Researcher: Which surface does the binder cover? The target is an S1 motif domain-containing protein from Actinomycetes, and the binder is an antibody Fv.

Target sequence: MSWTEFENTHTVGDIIEGVVAGTVPFGSWVEYLGVTGLVYQRQLPVGTTVSVRITNIDQDRQRFSLQEL

Starting binder: VH: QVQLQQSGAELARPGASVKLSCKASGYTFTDHLINWVKQRTGQGLEWIGEIDPRYGITYYNEKFKGKATLTADKSSSTAYMQLSSLTSEDSAVYFCTRNADYDYSEGPTFAYWGQGTLVTVSA VL: QAVVTQESALTTSPGETVTLTCRSSTGAVTDRHYANWVQEKPDHLFTGLIGGTSDRLPGVPARFSGSLIGDKAALTITGAQTEDEAIYFCALLGEDPVVFGGGTKLTVL

Predicted starting complex, target first:
């Protein structure tokens, strides 16, 4: 999925299911259909599937923010 | 009332290990990361790393890998930091800190702080 | 690793407005750095003041505000009080590793 396709088909509040791809300070990267979002405030198990809510979409940076359900 | 109560001062010899504790109260322990910070006398602050108490998963400042080991005990709502192979460079005050609730800020924060634990490493 | 630079010391008077700044060696500070401001009072009493550049944290008086000014994060104290005499650290939590500035000693005379 391209960023343009993601941006056109998703909005804040949407629930998606993705795979934890890695971690950084204060967050975990979640991969969803070829695009990547950041779950803040969690160190999630890499390789697991998680259900998350989109909390922000940053068009300028081509990033989205997530919250674990 | 969120509180982080840290263990008492430690006096140790070079080469020894110490284990510091940070007992959390006033909130659900597994809902928030615990971060650890070092302050040497007359020096600034250094971030050591963090633990997610829900999953037991850690993220370390590379500088502190092999020096610090972070753990958490859900049953006692207590986070721990073990410092190994102590040297005089490890003499400092060590703090645990927790983020604010999401409604104050969605991003990472150092909102609540423990009172600090003094570690003194002396020959 | 980024180096975060703050004024070493500033002096103000009660009722005055004072601004502390926080610069990164890697470039302009932006909202993605999640600048935090932390107050240290004697003896090792740390209080989080600001997170996310401008979000005032629990229990923090309204005279404390955070912003971006040019390339820097800034903490402004509008109407400084004598109890605001402290050391103020900025931290960039969006960095890996997380980096603290060296701290600004604020004197209120």
């Amino acid at each position: 999925m391209s960023w343009t396709e993601f941006e056109n088909t998703h909005t804040v509040g949407d629930i998606i299911e993705g795979v934890v791809a890695g971690t950084v300070p204060f967050g975990s990267w979640v991969e969803y259909l070829g695009v990547t979002g950041l779950v803040y405030q969690r160190q999630l198990p890499v390789g697991t599937t998680v259900s998350v809510r989109i909390t922000n979409i940053d068009q300028d940076r081509q990033r989205f923010s997530l919250q674990e359900l | 009332q969120v509180q982080l109560q840290q263990s008492g001062a430690e006096l140790a010899r070079p080469g020894a290990s110490v284990k510091l504790s940070c007992k959390a109260s006033g909130y659900t322990f597994t809902d928030h990361l615990i971060n650890w910070v070092k302050q040497r006398t007359g020096q600034g602050l250094e971030w050591i790393g963090e633990i997610d108490p829900r999953y037991g998963i850690t993220y370390y400042n590379e500088k502190f890998k092999g020096k610090a080991t972070l753990t958490a005990d859900k049953s006692s709502s207590t986070a721990y930091m073990q410092l190994s192979s102590l040297t005089s460079e490890d003499s400092a005050v060590y703090f645990c800190t927790r983020n604010a609730d999401y409604d104050y800020s969605e991003g990472p924060t150092f909102a609540y702080w423990g009172q600090g634990t003094l570690v003194t490493v002396s020959a | 690793q980024a180096v975060v630079t703050q004024e070493s010391a500033l002096t103000t008077s009660p009722g005055e407005t004072v601004t502390l700044t926080c610069r990164s060696s890697t470039g302009a500070v932006t909202d993605r750095h999640y600048a935090n401001w932390v107050q240290e009072k004697p003896d090792h009493l740390f209080t989080g003041l600001i997170g996310g550049t401008s979000d005032r944290l629990p229990g923090v008086p309204a005279r404390f505000s955070g912003s971006l000014i040019g390339d820097k994060a800034a903490l402004t104290i509008t109407g400084a009080q004598t109890e605001d005499e402290a050391i103020y650290f900025c931290a960039l939590l969006g960095e890996d590793p997380v980096v603290f500035g060296g701290g600004t000693k604020l004197t209120v005379l």

Modeller: It covers loops and neighbouring strands, with a hydrophobic patch at Pro25 and Phe26 beside a largely polar stretch from Tyr40 to Pro45. All structures and outcomes here are computed, not measured. H: and L: mark the binder's heavy and light chains, each numbered sequentially, and unprefixed residues are the target's. The template is the best design so far.

Researcher: With tyrosine in place of H:Asp52 and aspartate in place of H:Arg54, is the complex more or less stable?

Modeller: Far less stable, by prediction, and no reliable pose emerges. In the template, these CDR-H2 residues form salt bridges with Arg42 and Glu68, respectively. Neither replacement preserves that charge pairing, but their effects cannot be separated.

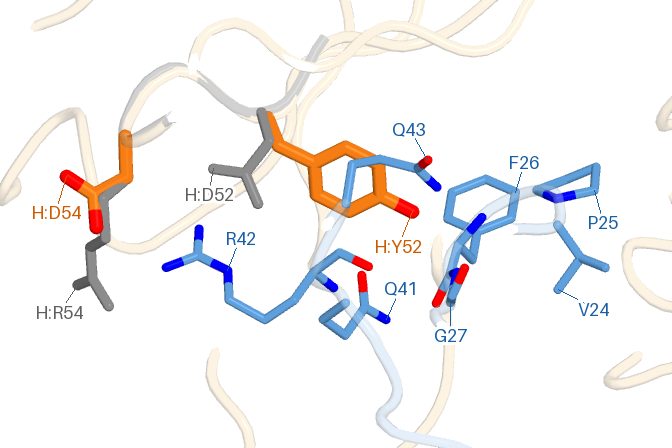
Tyrosine at H:52 and aspartate at H:54, overlaid on the template's pose near Arg42 and Gln43, with old side chains gray, new ones orange and target residues blue. Each close-up shows one of several predicted models, with close polar atoms joined by dashes; the text counts only contacts that most of the models share.

Researcher: Does phenylalanine in place of H:Tyr102 hold the target more firmly?

Modeller: No, about as firmly in the model. This CDR-H3 tyrosine only grazes Thr55, and phenylalanine makes no consistent contact, so the hydroxyl seems to contribute little here.

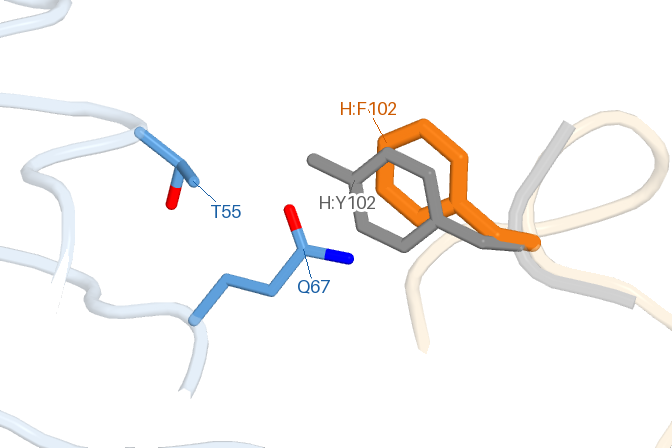
Phenylalanine at H:102, with Thr55 and Gln67.

Researcher: How does phenylalanine in place of H:Tyr59 stack up against the template?

Modeller: Behind it on predicted binding. The CDR-H2 ring still rests on Val24 and Pro25 but loses Thr23, while L:Asp96 loses Pro25. The hydroxyl probably helps seat this edge of the interface.

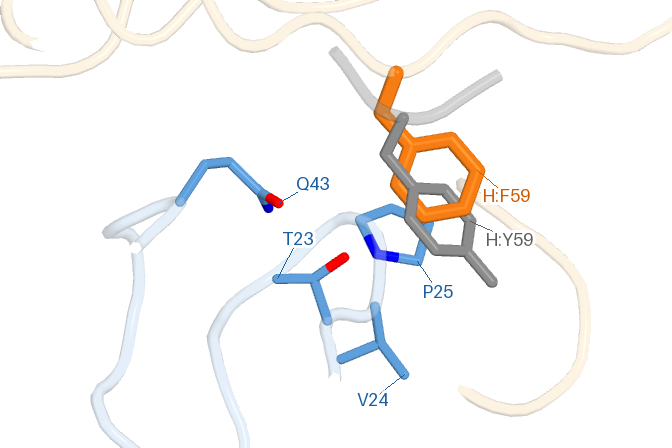
Phenylalanine at H:59, with Thr23, Val24 and Pro25.

Researcher: Do valine in place of H:Glu50 and isoleucine in place of L:Arg32 strengthen or weaken binding?

Modeller: They are predicted to strengthen it, so this mutant becomes the template. In CDR-H2, valine keeps the Pro25 contact but gives up glutamate's hydrogen bonds to Gln43 and the Phe26 backbone. In CDR-L1, isoleucine still touches Arg61, without placing positive charge near it and Arg63. Less buried charge or less repulsion could explain the gain.

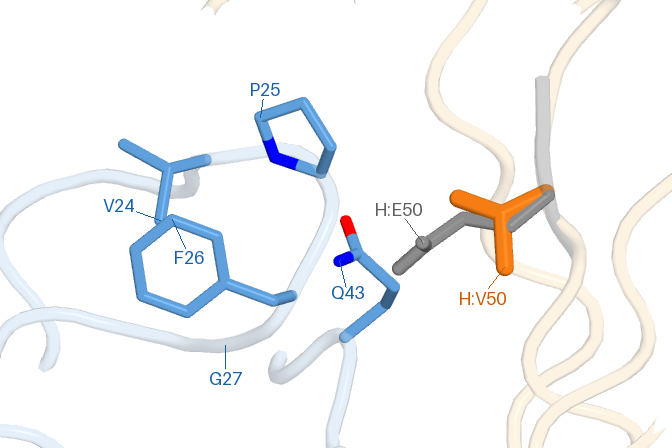
Valine at H:50, with Pro25, Phe26 and Gln43.

Researcher: Would glutamate in place of H:Arg54 make the complex more or less stable?

Modeller: Less stable, the prediction says. The Glu68 salt bridge disappears, H:Tyr55 stops packing against Glu68, and the glutamate only brushes Arg42. An acid may be unwelcome so near Glu68.

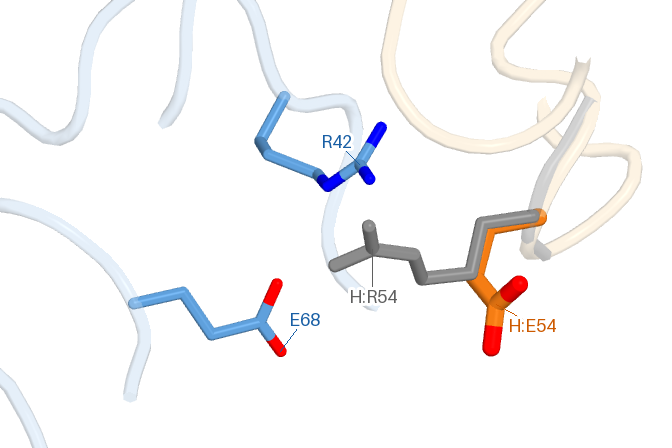
Glutamate at H:54, with Arg42 and Glu68.

Researcher: Is the target bound more firmly with glutamate in place of H:Val50 and aspartate in place of H:Asn99?

Modeller: No, less firmly, as modelled. Glutamate recovers its hydrogen bonds, while aspartate in CDR-H3 loses asparagine's hydrogen bond to Gln41. Stripping water from two acids may cost more than the bonds repay, though either could be responsible.

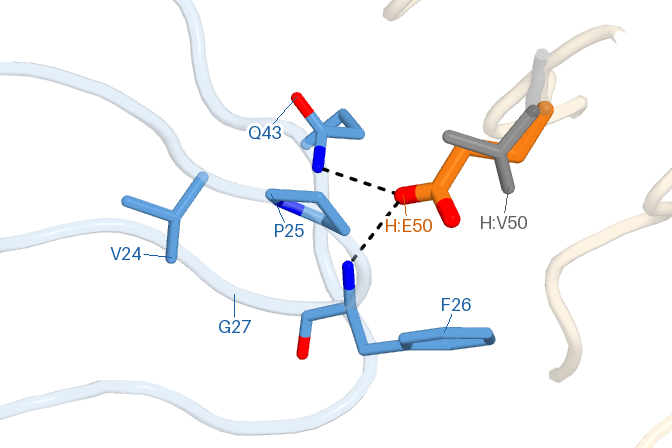
Glutamate at H:50, with Pro25, Phe26 and Gln43.

Researcher: Where does a mutant with asparagine in place of H:Asp52 and proline in place of L:Asp96 stand?

Modeller: Far behind the template in predicted binding, with no dependable pose. Asparagine removes the charge paired with Arg42, and proline could distort CDR-L3 where it meets Pro25.

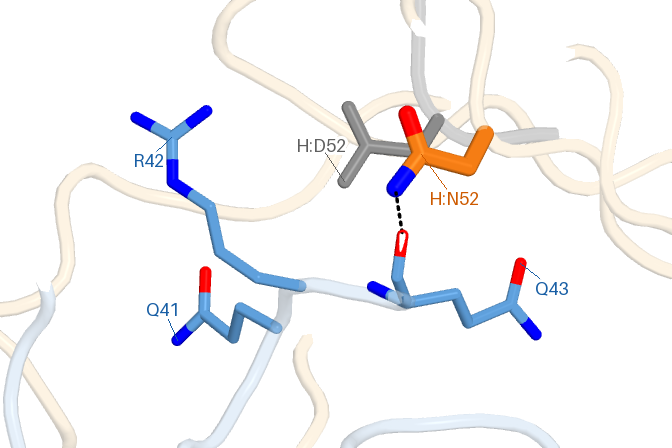
Asparagine at H:52, with Gln41, Arg42 and Gln43.

Researcher: Does asparagine in place of H:Asp52 alone strengthen or weaken binding?

Modeller: It is predicted to weaken it greatly. The Arg42 salt bridge and the hydrogen bond to the Gln43 backbone vanish, leaving a faint touch on Gln41. The pose shifts, and H:Thr30 and H:Arg54 lose their bonds too. Since asparagine is nearly the same size, the charge appears to be the anchor.

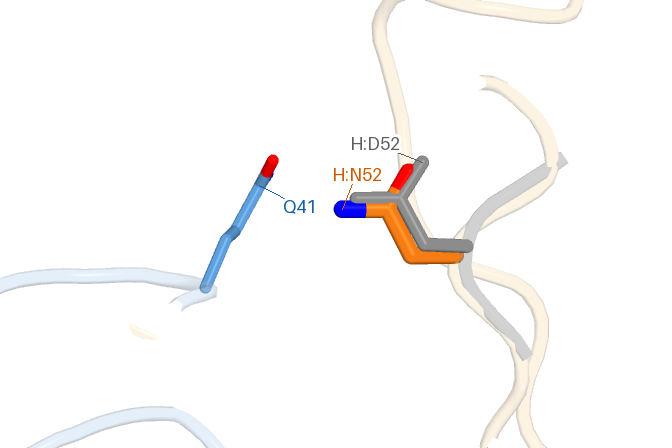
Asparagine at H:52 near Gln41, with the template overlaid on the new pose.

Researcher: What happens to the complex's stability with histidine in place of H:Thr30 and asparagine in place of L:Glu95?

Modeller: Predicted stability falls. H:30 in CDR-H1 keeps its backbone hydrogen bond to Arg42, and L:95 in CDR-L3 still skims Pro25. The contacts don't explain the decline.

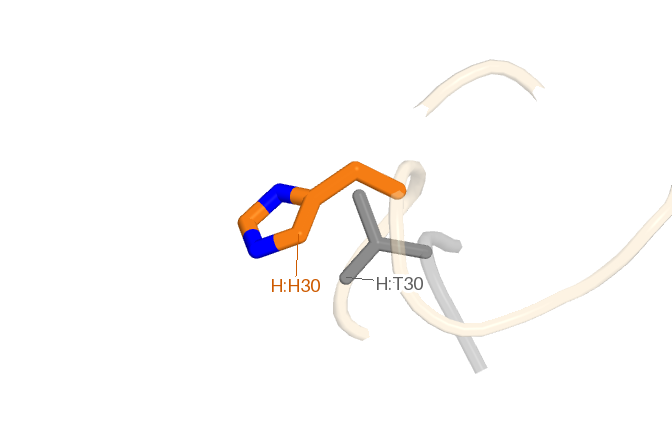
Histidine at H:30, with no target residue close enough to show.

Researcher: Do histidine in place of H:Arg54 and arginine in place of H:Tyr55 give a firmer hold?

Modeller: No, a much looser one is predicted. The new arginine takes over the Glu68 salt bridge and keeps Pro45, but tyrosine's packing on Leu44 is gone, and histidine hardly reaches Arg42. Relocating the bridge apparently cannot offset the combined losses.

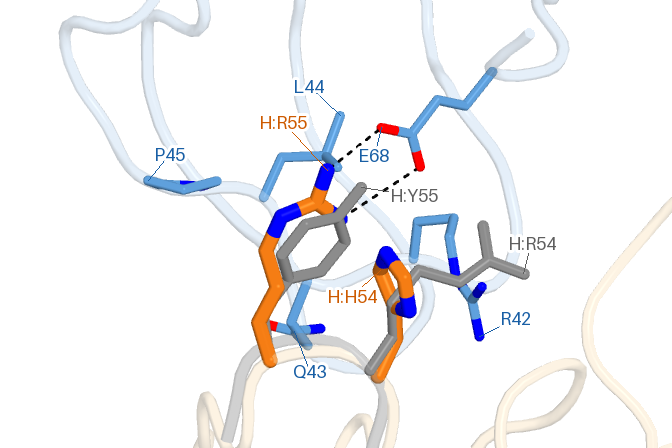
Histidine at H:54 and arginine at H:55, with Arg42, Leu44, Pro45 and Glu68.

Researcher: How does the mutant with tyrosine in place of H:His32 and leucine in place of H:Glu106 compare?

Modeller: Its computed binding trails the template's. Tyrosine in CDR-H1, like histidine, just grazes Arg42. In CDR-H3, glutamate lies against Tyr40 and hydrogen-bonds to Thr55 and Ser65, whereas leucine finds no lasting contact. That loss is a plausible cause, though not isolated.

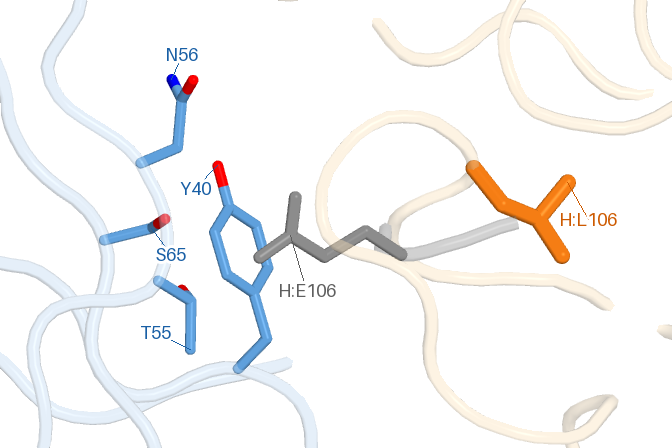
Leucine at H:106, with Tyr40, Thr55 and Ser65.

Researcher: Is tyrosine in place of H:Leu33 expected to strengthen or weaken binding?

Modeller: To weaken it sharply. This CDR-H1 position keeps Gln41 and gains Phe26, and CDR-H3 adds backbone hydrogen bonds to Gln41, but L:Tyr34 loses Phe26. The larger ring may crowd the centre of the interface.

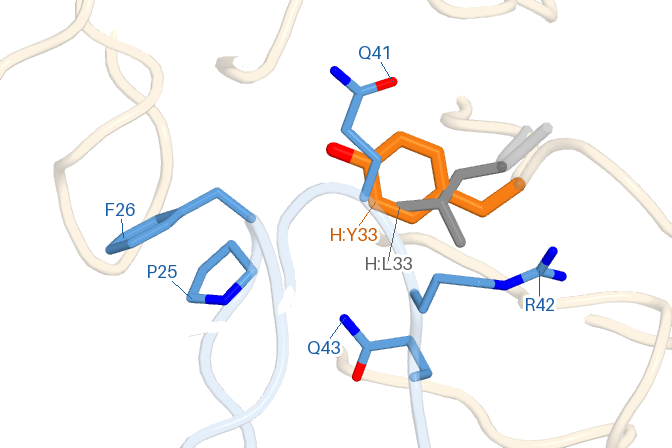
Tyrosine at H:33, with Phe26 and Gln41.

Researcher: With tryptophan in place of H:His32, is the complex more or less stable?

Modeller: More stable in the prediction, making this the template. Histidine's faint Arg42 contact gives way to packing on Gln41, and H:Leu33 gains Phe26 and a backbone hydrogen bond to Gln41. The broad ring seems to settle CDR-H1, outweighing lost packing at Pro45 and Tyr40.

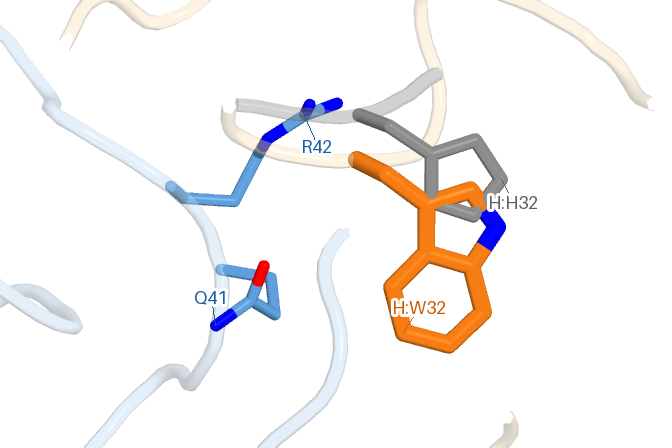
Tryptophan at H:32, with Gln41 and Arg42.

Researcher: Does alanine in place of L:Leu93 leave the target more firmly bound?

Modeller: No, far less firmly, according to the model. Both side chains make only marginal contact with Phe26, yet L:Tyr34 loses Phe26 and H:Leu33 loses its hydrogen bond to Gln41. This CDR-L3 leucine probably supports the surrounding residues.

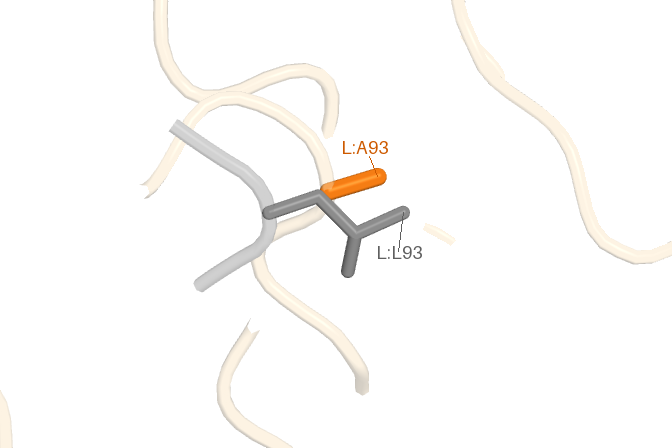
Alanine at L:93, with no target residue close enough to show.

Researcher: How does tryptophan in place of H:Arg54 stack up?

Modeller: Roughly level in predicted binding, so the template stays. The Glu68 salt bridge goes, but so does the like charge beside Arg42, and H:Tyr55 gains packing on Arg42 and Pro45. The bridge thus looks dispensable, suggesting that glutamate's charge contributes to its poorer result here.

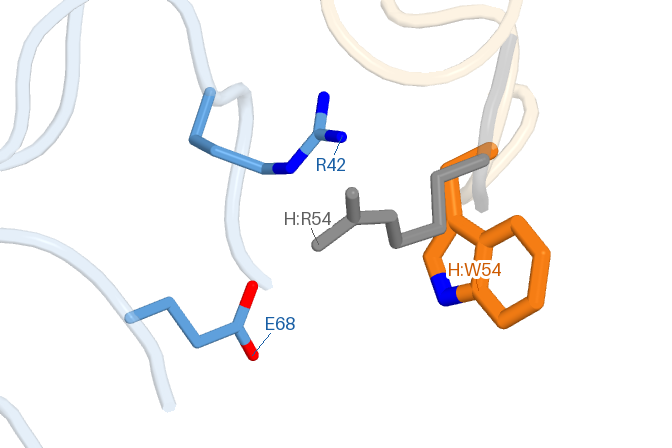
Tryptophan at H:54, with Arg42 and Glu68.

Researcher: Do histidine in place of H:Leu33 and aspartate in place of H:Arg54 strengthen or weaken binding?

Modeller: They are predicted to weaken it greatly. Histidine adds hydrogen bonds along Gln41 to Gln43, and aspartate pairs with Arg42, while the Glu68 bridge is lost and H:Glu106 leaves Tyr40 and Ser65. Burying a polar ring or placing an acid near Glu68 may cost more than the new bonds supply.

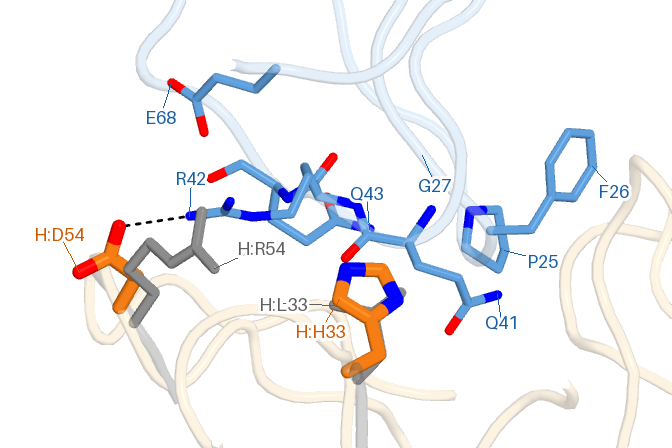
Histidine at H:33 and aspartate at H:54, with Phe26, Gln41, Arg42, Gln43 and Glu68.

Researcher: Which design is best overall?

Modeller: The template carrying H:Val50, L:Ile32 and H:Trp32. It is predicted to bind far better than the starting design, with a confidently modelled interface.

Final sequence: VH: QVQLQQSGAELARPGASVKLSCKASGYTFTDWLINWVKQRTGQGLEWIGVIDPRYGITYYNEKFKGKATLTADKSSSTAYMQLSSLTSEDSAVYFCTRNADYDYSEGPTFAYWGQGTLVTVSA VL: QAVVTQESALTTSPGETVTLTCRSSTGAVTDIHYANWVQEKPDHLFTGLIGGTSDRLPGVPARFSGSLIGDKAALTITGAQTEDEAIYFCALLGEDPVVFGGGTKLTVL

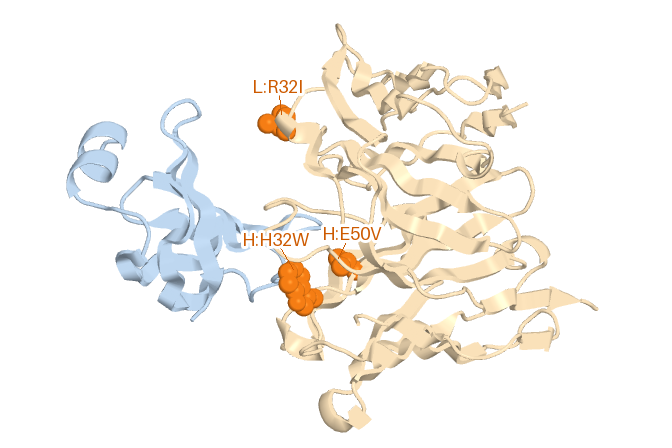
The final complex, with the target pale blue, the binder pale orange and the mutated side chains as orange spheres.

Researcher: What does this target want from a binder?

Modeller: The predictions favor aspartate at H:52 to anchor Arg42, a broad aromatic at H:32 against Gln41, and leucines at H:33 and L:93 around Phe26. Tyrosine suits H:59, beside Thr23 to Pro25. As a pair, hydrophobic H:Val50 and L:Ile32 are preferred to the original charges. They also support keeping H:Tyr55 by Leu44, H:Asn99 by Gln41 and H:Glu106 by Ser65, though each changes only alongside another mutation.

H:54 tolerates arginine or tryptophan. The predictions argue against acids there, neutralising H:52, larger rings at H:33 and shrinking L:93, and extra hydrogen bonds alone do not ensure better predicted binding.